# Fitting a minibinder to an Asticcacaulis plasmid stabilization protein

The surface in question is a pair of helices and a neighbouring strand on a plasmid stabilization protein from Asticcacaulis. The helices offer a hydrophobic patch bordered by charged side chains, and the strand offers backbone for a 94-residue minibinder to pair with. All structures and binding changes here were predicted by a computational model, and none was observed in an experiment.

Target: MRLIFATAARDDLRSIGEYIAEDNPTRAITFVAELVTAAKALIIAPYAFALMPRYERSGIRRKPYKRYVIFYRVEDNKIVVIHILNSAQDHEALLLPDT

Starting binder: QYFLFKLLVSADKKGKAKATLIAEDGTEKTAKISYKEYKDLKKILKSKEFQDKFQVVEKDGYFYLGFPNDAEVEDDNGNPALPIPPVKAGKINN

Predicted starting complex, target first:
């Protein structure tokens, strides 16, 4: 089982780090490392976290970590982290465009 | 930039330290840190546990943080994205 970051999730990690670095560059690095650690822990229990409510057919699961949510899908022999978003954001608009 | 972060960490002889994170657009974010924080950050950047999550390249006083394997980041088509470009690429690939 491999853990993969989509390019959007990689960009999310960068944006989160840049946001935190406005006030605390040291914490930006350590917190991004915490998020990566939390994502890598999914390998141990890929199905441990619930499917996105009302959008279960998308296969997208939600792992909370502090004020963020790790959105991921389990695929053949890999876990794909799709996005890492602040809990206050409108996740549906970012993950599932209007249709 | 080719990396998640470009980081400059320094301390003077009196134990005053700072960390500068350099954003993709070149914008710098600097904070003063304690000497203990400086030592802890340098220890983290060189640790095996951290380098299992990030590739860390030290060059010209900077730390460059990226993913350690090009297969760990994929584009929308499922192909490996470039995690860390070559140090000397020509136009795009030198």
């Amino acid at each position: 089982m491999r853990l993969i970051f989509a390019t959007a999730a990689r960009d999310d990690l960068r944006s989160i780090g840049e946001y935190i670095a406005e006030d605390n560059p040291t914490r930006a690095i350590t917190f991004v490392a915490e998020l990566v650690t939390a994502a890598k822990a999914l390998i141990i229990a890929p199905y441990a976290f619930a499917l996105m409510p009302r959008y279960e057919r998308s296969g997208i699961r939600r792992k909370p970590y502090k004020r963020y949510v790790i959105f991921y899908r389990v695929e053949d022999n890999k876990i794909v982290v799709i996005h890492i978003l602040n809990s206050a954001q409108d996740h549906e608009a970012l993950l599932l465009p209007d249709t | 930039q080719y990396f998640l972060f470009k980081l400059l960490v320094s301390a003077d002889k009196k134990g005053k330290a700072k960390a500068t994170l350099i954003a993709e657009d070149g914008t710098e974010k600097t904070a003063k840190i304690s000497y203990k924080e400086y030592k802890d950050l340098k220890k983290i950047l060189k640790s095996k546990e951290f380098q299992d999550k990030f590739q860390v390249v030290e060059k010209d006083g900077y730390f460059y943080l990226g993913f350690p394997n090009d297969a760990e980041v994929e584009d929308d088509n499922g192909n490996p994205a470039l995690p860390i470009p070559p140090v000397k690429a020509g136009k795009i690939n030198n």

Each mutant was built on the baseline, the best design up to that point, and compared with it. Mutations always refer to the binder.

## The hydrophobic face of the helices

F50Y+F67W changed two aromatics: F50 lay against target I29 and A33, and F67 against target F5, R10 and L13. The mutant tied with the starting design in silico and was not kept. Both rings retained their partners, and Y50 added a hydrogen bond to the backbone of target I29, so both sites seemed to have room for a larger ring.

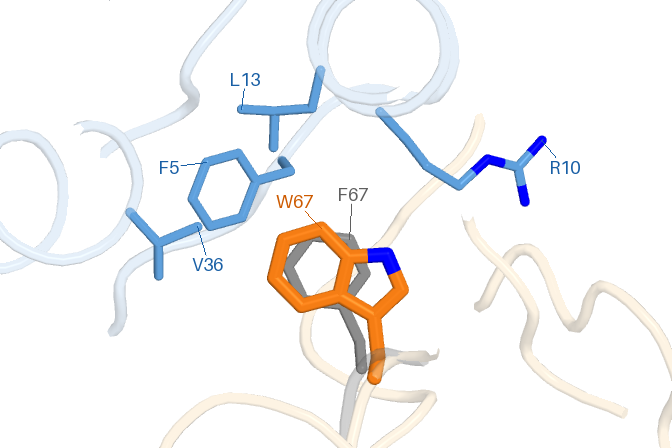
F67W beside target F5, R10, L13 and V36, with the old side chain gray, the new one orange and target residues blue. Dashes in these pictures mark polar contacts in a single prediction; the text counts only contacts that most of the models share.

F5E+L21M replaced binder F5, which rested on target R14, G17, I29 and V32, and L21, which touched target A21 and I29. By the model, binding became far less likely. No reliable bound structure emerged. Putting a charge into a largely nonpolar pocket is a plausible cause, though the methionine was never tested alone.

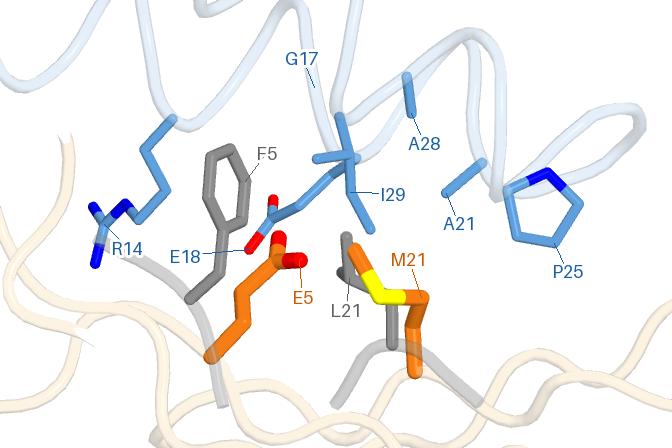
F5E and L21M with target R14, G17, E18, A21, P25, A28 and I29.

In L41I+A71V, the original leucine met target T26, while the alanine only grazed target R2 and I4. This pair outperformed the start in silico and became the baseline. I41 stayed on T26, and V71 packed against target F5 and K40, perhaps filling space that alanine had left empty.

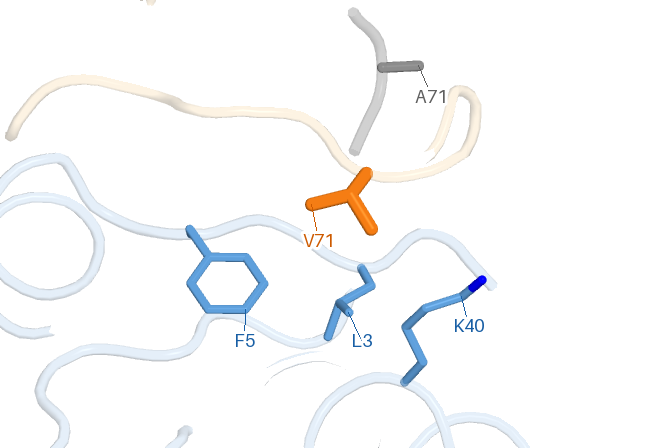
A71V with target L3, F5 and K40, the old binder laid onto the new pose.

L7I+L45A altered two neighbours of target I29. L7 packed against it and target P25, whereas L45 just brushed it. The mutant underperformed in silico. I7 held I29 but lost P25, and A45 made no lasting contact, suggesting thinner coverage of this patch.

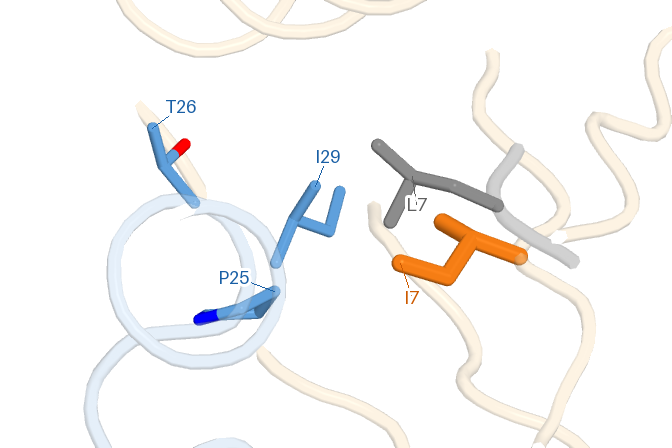
L7I with target P25, T26 and I29.

E24Q+F54V+D75N touched three loop positions. E24 formed salt bridges with target R10 and R14, F54 covered target A33 and V36, and D75 skimmed target T7. The model rated this mutant much less likely to bind. The binder shifted, Q24 and V54 lost their hold, and N75 remained marginal. Removing both charge pairing and hydrophobic reach probably loosened the fit.

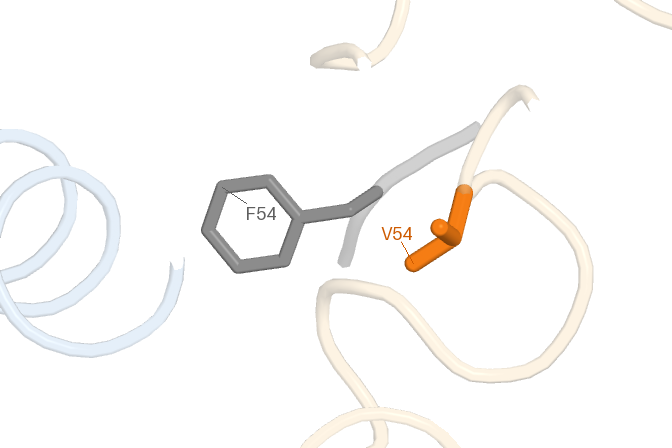
F54V, with the old binder laid onto the new pose and no target residue close enough to draw.

I41L+F67M+L82W restored leucine where I41 met target T26, replaced the ring lying on target F5, R10, L13 and V36, and enlarged L82, which scarcely reached target R10. It fell short of the baseline in silico. L41 added target I29 and W82 leaned on R10, but M67 kept only F5 and L13. Lost packing may have outweighed the gains, though the mutations cannot be separated.

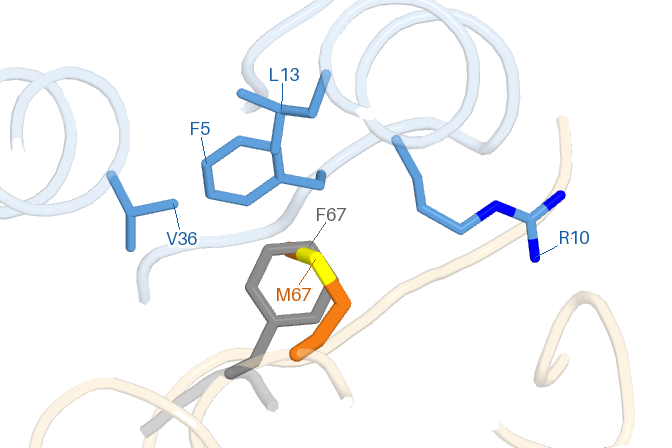
F67M with target F5, R10, L13 and V36.

## The strand pairing and its surroundings

L21I+D25E+E74F changed L21, on target A21 and I29, and D25, salt-bridged to target R14. It also changed E74, which packed on target I4, paired with the backbone of target F5 and T7, and bridged to target K78. Predicted binding was essentially unchanged. I21 traded I29 for target P25, E25 disengaged, and F74 kept the packing and backbone bonds. Neither salt bridge appeared essential.

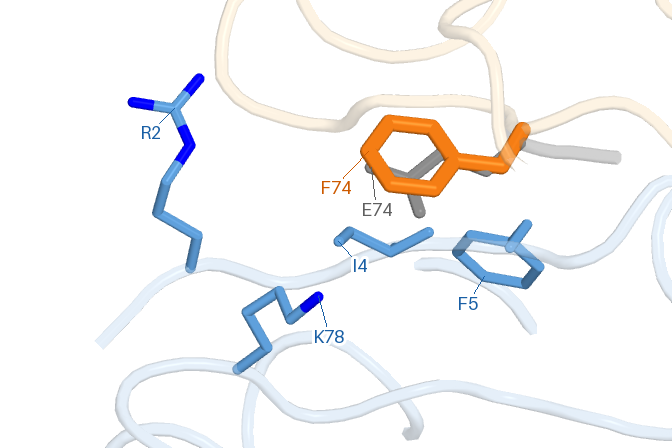
E74F with target R2, I4, F5 and K78.

A31M+E72R+E74R replaced A31, against target D23 and P25, and reversed the charges of E74 and E72. The latter bridged to target R2, packed on target I4 and paired with the backbone of target L3 and F5. The mutant came out level in silico, leaving the baseline in place. M31 moved to target A21. Although the arginines sat near target R2 and K78, most backbone pairing survived, which may have cushioned the repulsion.

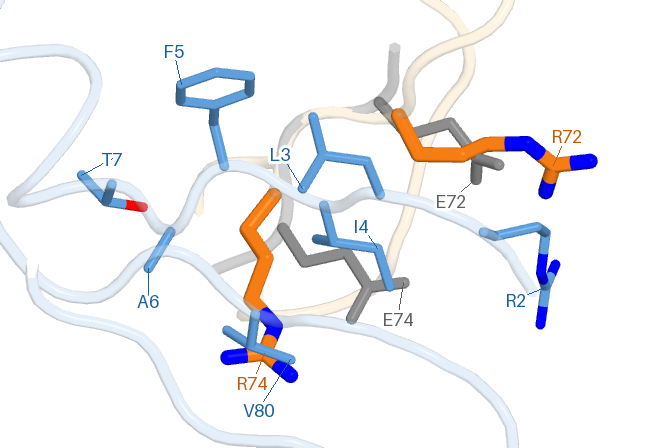
E74R and E72R with target R2, L3, I4, F5, A6, T7 and V80.

L21T+E74L returned to the leucine on target A21 and I29 and the glutamate over target I4. By the model, this mutant was more likely to bind, and both mutations were carried forward. T21 made only glancing contact, while L74 packed on target I4 and A6 and formed backbone bonds to target F5 and R10. Leucine may suit that nonpolar stretch, but phenylalanine had brought no gain, and T21 could share the credit.

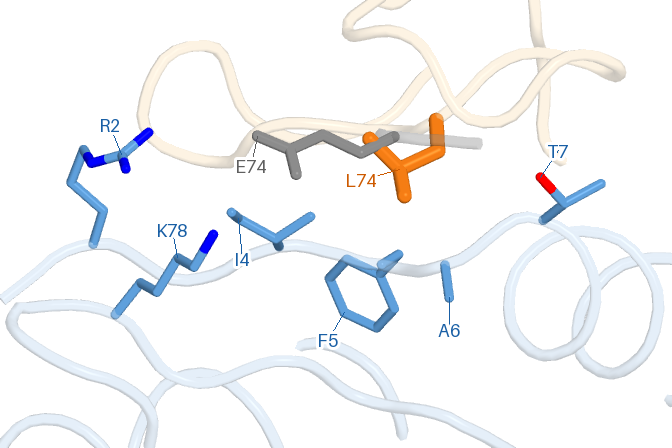
E74L with target R2, I4, F5, A6, T7 and K78.

Y2R+E72D removed a tyrosine resting on target R10 and shortened the acid paired with target R2. The model saw no real difference, so the baseline stood. The new arginine found no stable partner, while D72 preserved the salt bridge, packing and backbone bonds. The tyrosine's contact seemed dispensable.

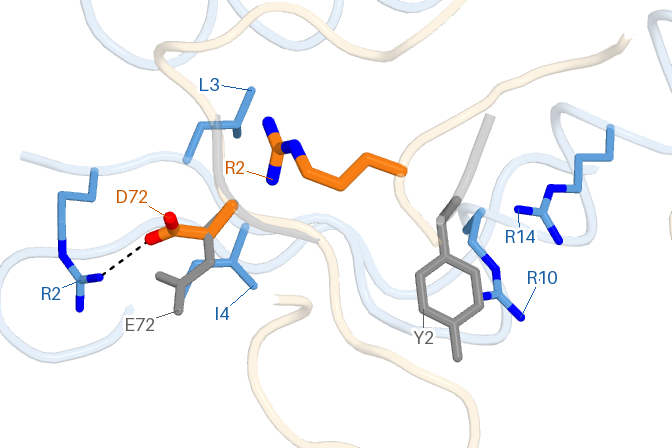
E72D and Y2R with target R2, L3, I4, R10 and R14.

L45Y+E72K swapped L45, now packed on target I29, and the same strand glutamate. The mutant underperformed badly in silico. Y45 still touched I29, and K72 kept the backbone pairing but faced target R2 and lost target I4. Repulsion alone is an incomplete explanation, since arginine had been tolerated here. Lost packing or the bulkier tyrosine may have contributed.

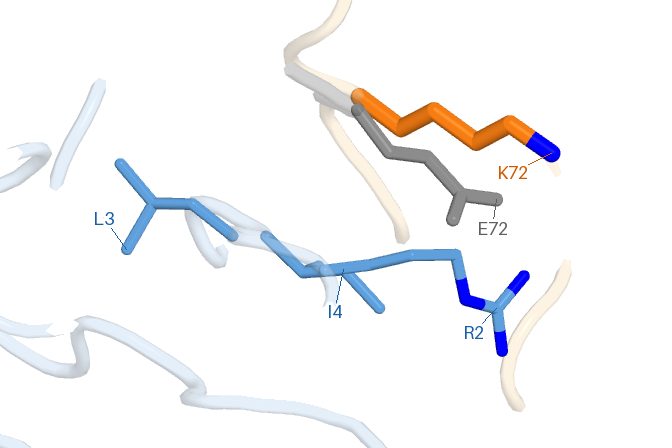
E72K with target R2, L3 and I4.

## Between the helices and along their edges

L4F+E37D+D76H changed L4, lying on target L13 and V32, along with E37, hydrogen-bonded to target T26, and D76, salt-bridged to target R10. Binding was far less likely, by the model. F4 kept only V32, D37 hardly reached T26, and H76 offered R10 a hydrogen bond instead. Binder F5 also lost target I29 and V32, so the added ring may have disturbed its neighbour.

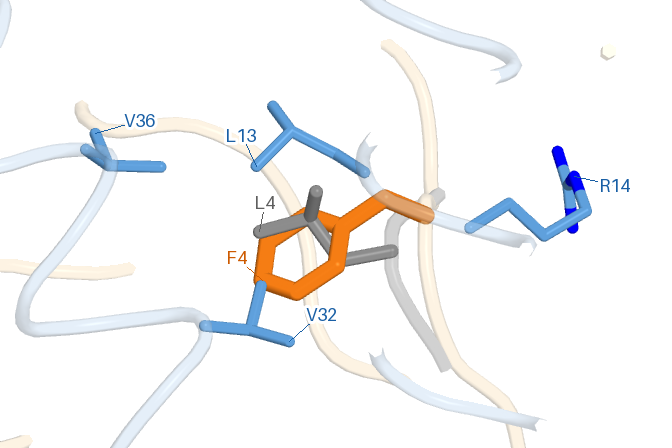
L4F with target L13, R14, V32 and V36.

L4G+F5Y altered that leucine together with binder F5, then seated among target G17, A28, I29 and V32. In silico, it fell far below the baseline. The model could not place the binder with confidence. Glycine removes packing and loosens a strand, while tyrosine brings a hydroxyl into a nonpolar site, and either could be responsible.

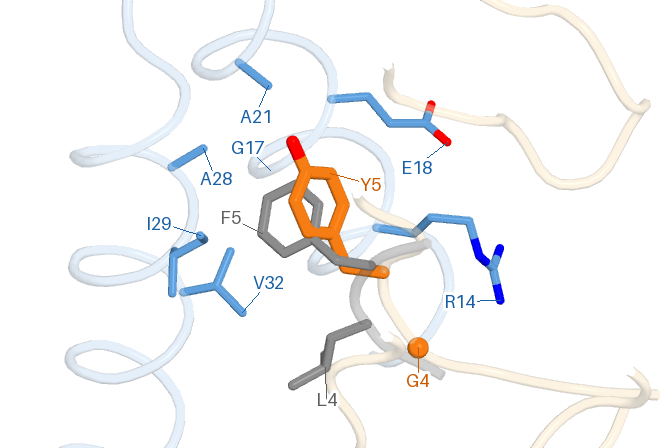
F5Y and L4G with target R14, G17, E18, A21, A28, I29 and V32.

P68E+E72V replaced a proline against target V36 and K40 and the glutamate bridging to target R2. This pair also underperformed by a wide margin in silico. E68 left the interface, and V72 retained its backbone bonds and target I4 without the salt bridge. Losing the proline's packing and rigidity may have mattered, given that an earlier mutant coped without that bridge.

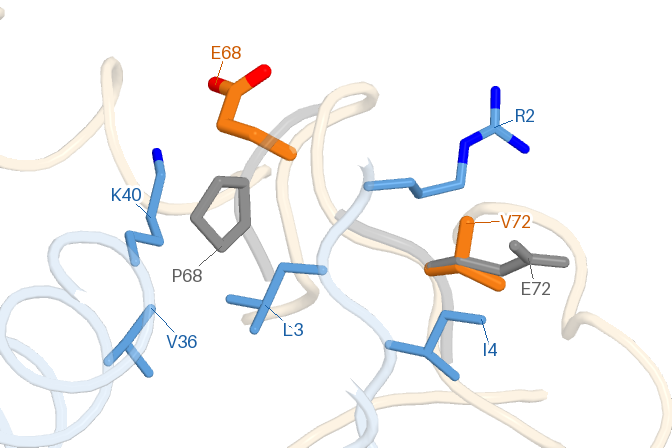
E72V and P68E with target R2, L3, I4, V36 and K40.

In L7E+I41V, the outgoing leucine only skimmed target I29, while the isoleucine spanned target P25, T26 and I29. The model judged the mutant less likely to bind. V41 reached only T26, and E7 pressed against I29. A shorter side chain and a charge both seemed poorly suited to this hydrophobic spot.

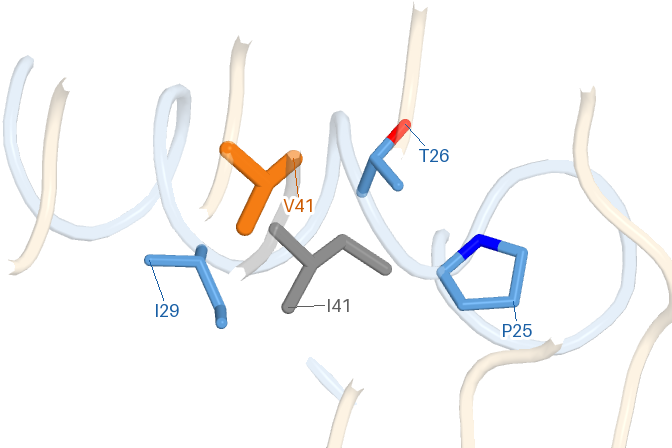
I41V with target P25, T26 and I29.

F54M+F67L+V73Q changed F54, on target A33 and V36, F67, on target F5, R10 and L13, and V73, also on R10. The trio outperformed the baseline in silico and replaced it. M54 kept both partners, as valine had not, L67 settled on target F5 and V36, and Q73 touched only lightly. Binder I44 and L65 gained target I29, hinting at a better overall fit that cannot be assigned to one mutation.

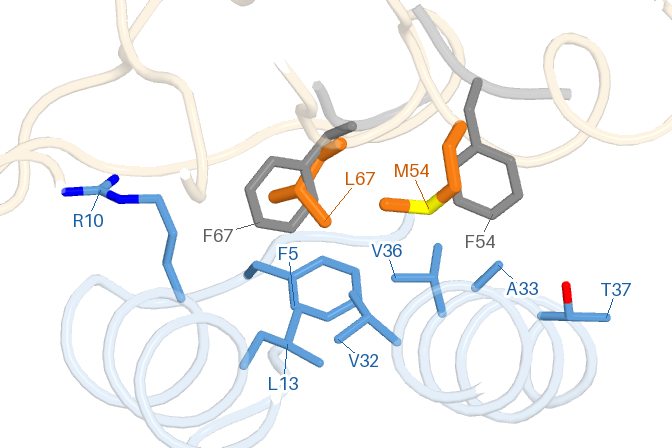
F67L and F54M with target F5, R10, L13, V32, A33, V36 and T37.

## The rim and the middle of the patch

A31R+I92L enlarged the alanine on target P25 and altered I92, which had no persistent target contact. It was about as likely to bind, by the model, and was set aside. R31 kept P25 and hydrogen-bonded to the backbone of target D23, while L92 stayed clear. An exposed bond like this may gain little over bonding to water.

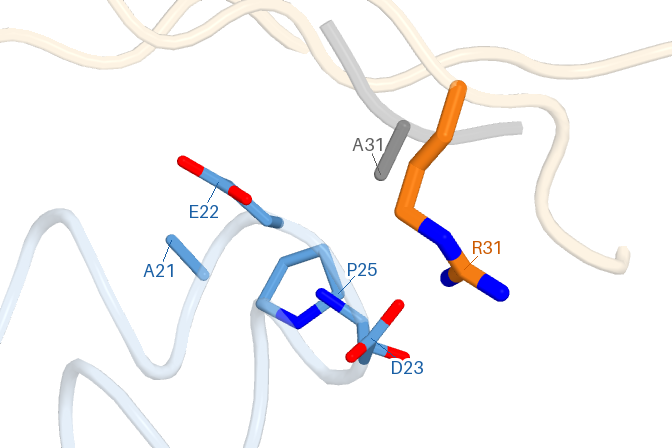
A31R with target A21, E22, D23 and P25.

E37R+D70E+E72D changed three acids: E37 now only grazed target N24 and T26, D70 bridged to target K40, and E72 anchored the strand pairing. The mutant underperformed in silico. R37 stayed peripheral and E70 kept its bridge, but D72 turned to target R10 and lost its backbone bonds. That loss is a likely cause, although aspartate had preserved the pairing before, so context evidently mattered.

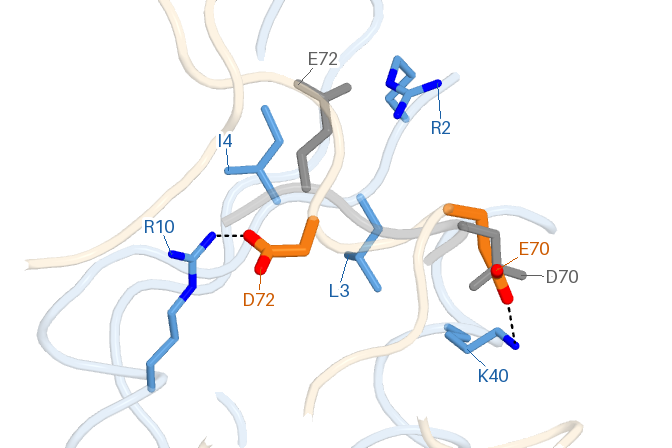
E72D and D70E with target R2, L3, I4, R10 and K40.

A23E+F50Y+G90A changed A23, at the fringe of target E18, F50, on target I29 and A33, and G90, which had no regular contact. By the model, binding became more likely, and all three were kept. Y50 again bonded to the backbone of target I29, E23 packed on E18 despite their like charges, and A90 remained out of contact. The hydroxyl may have helped, but it had brought no gain alongside F67W, so the contacts leave the result partly unexplained.

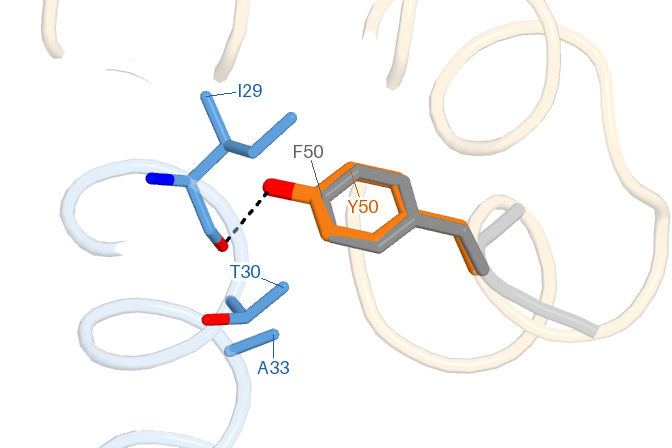
F50Y with target I29, T30 and A33.

## What this surface asks of a binder

That mutant was the best overall, carrying L21T, A23E, L41I, F50Y, F54M, F67L, A71V, V73Q, E74L and G90A. It far outperformed the starting design in silico, with a confidently predicted interface.

Final binder: QYFLFKLLVSADKKGKAKATTIEEDGTEKTAKISYKEYKDIKKILKSKEYQDKMQVVEKDGYFYLGLPNDVEQLDDNGNPALPIPPVKAAKINN

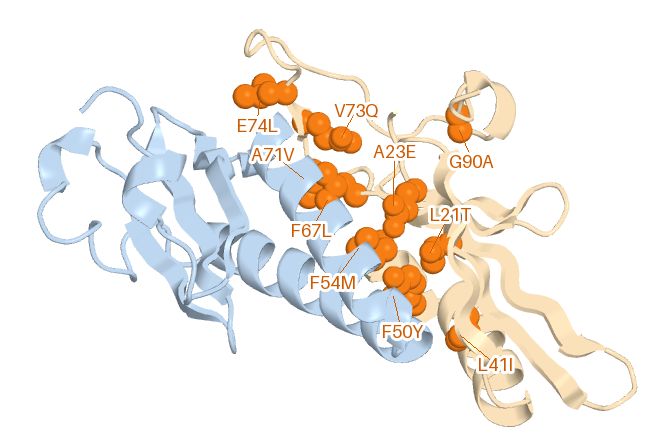
The final complex, with the target pale blue, the binder pale orange and side chains that differ from the start as orange spheres.

The predictions favor close hydrophobic coverage of the target's helices, though every mutation was tested in combination. On the binder, that means L4 against target L13, F5 against target G17 and V32, and I41, I44, L45 and L65 around target P25, T26 and I29. Position 50 suits an aromatic ring, and position 54 needs enough length to reach target A33 and V36. L67, P68 and V71 cover the area around target F5, V36 and K40.

They also favor intact backbone pairing with the target's strand, with glutamate at binder position 72 and leucine at 74. Acidic partners belong at the rim, where binder E24, D70 and E72 met target R14, K40 and R2.

The changes to avoid, judging by the predictions, are charges in the hydrophobic patch, replacements for binder L4 or F5, side chains too short to reach at positions 41, 45 and 54, and anything that unseats the paired strand.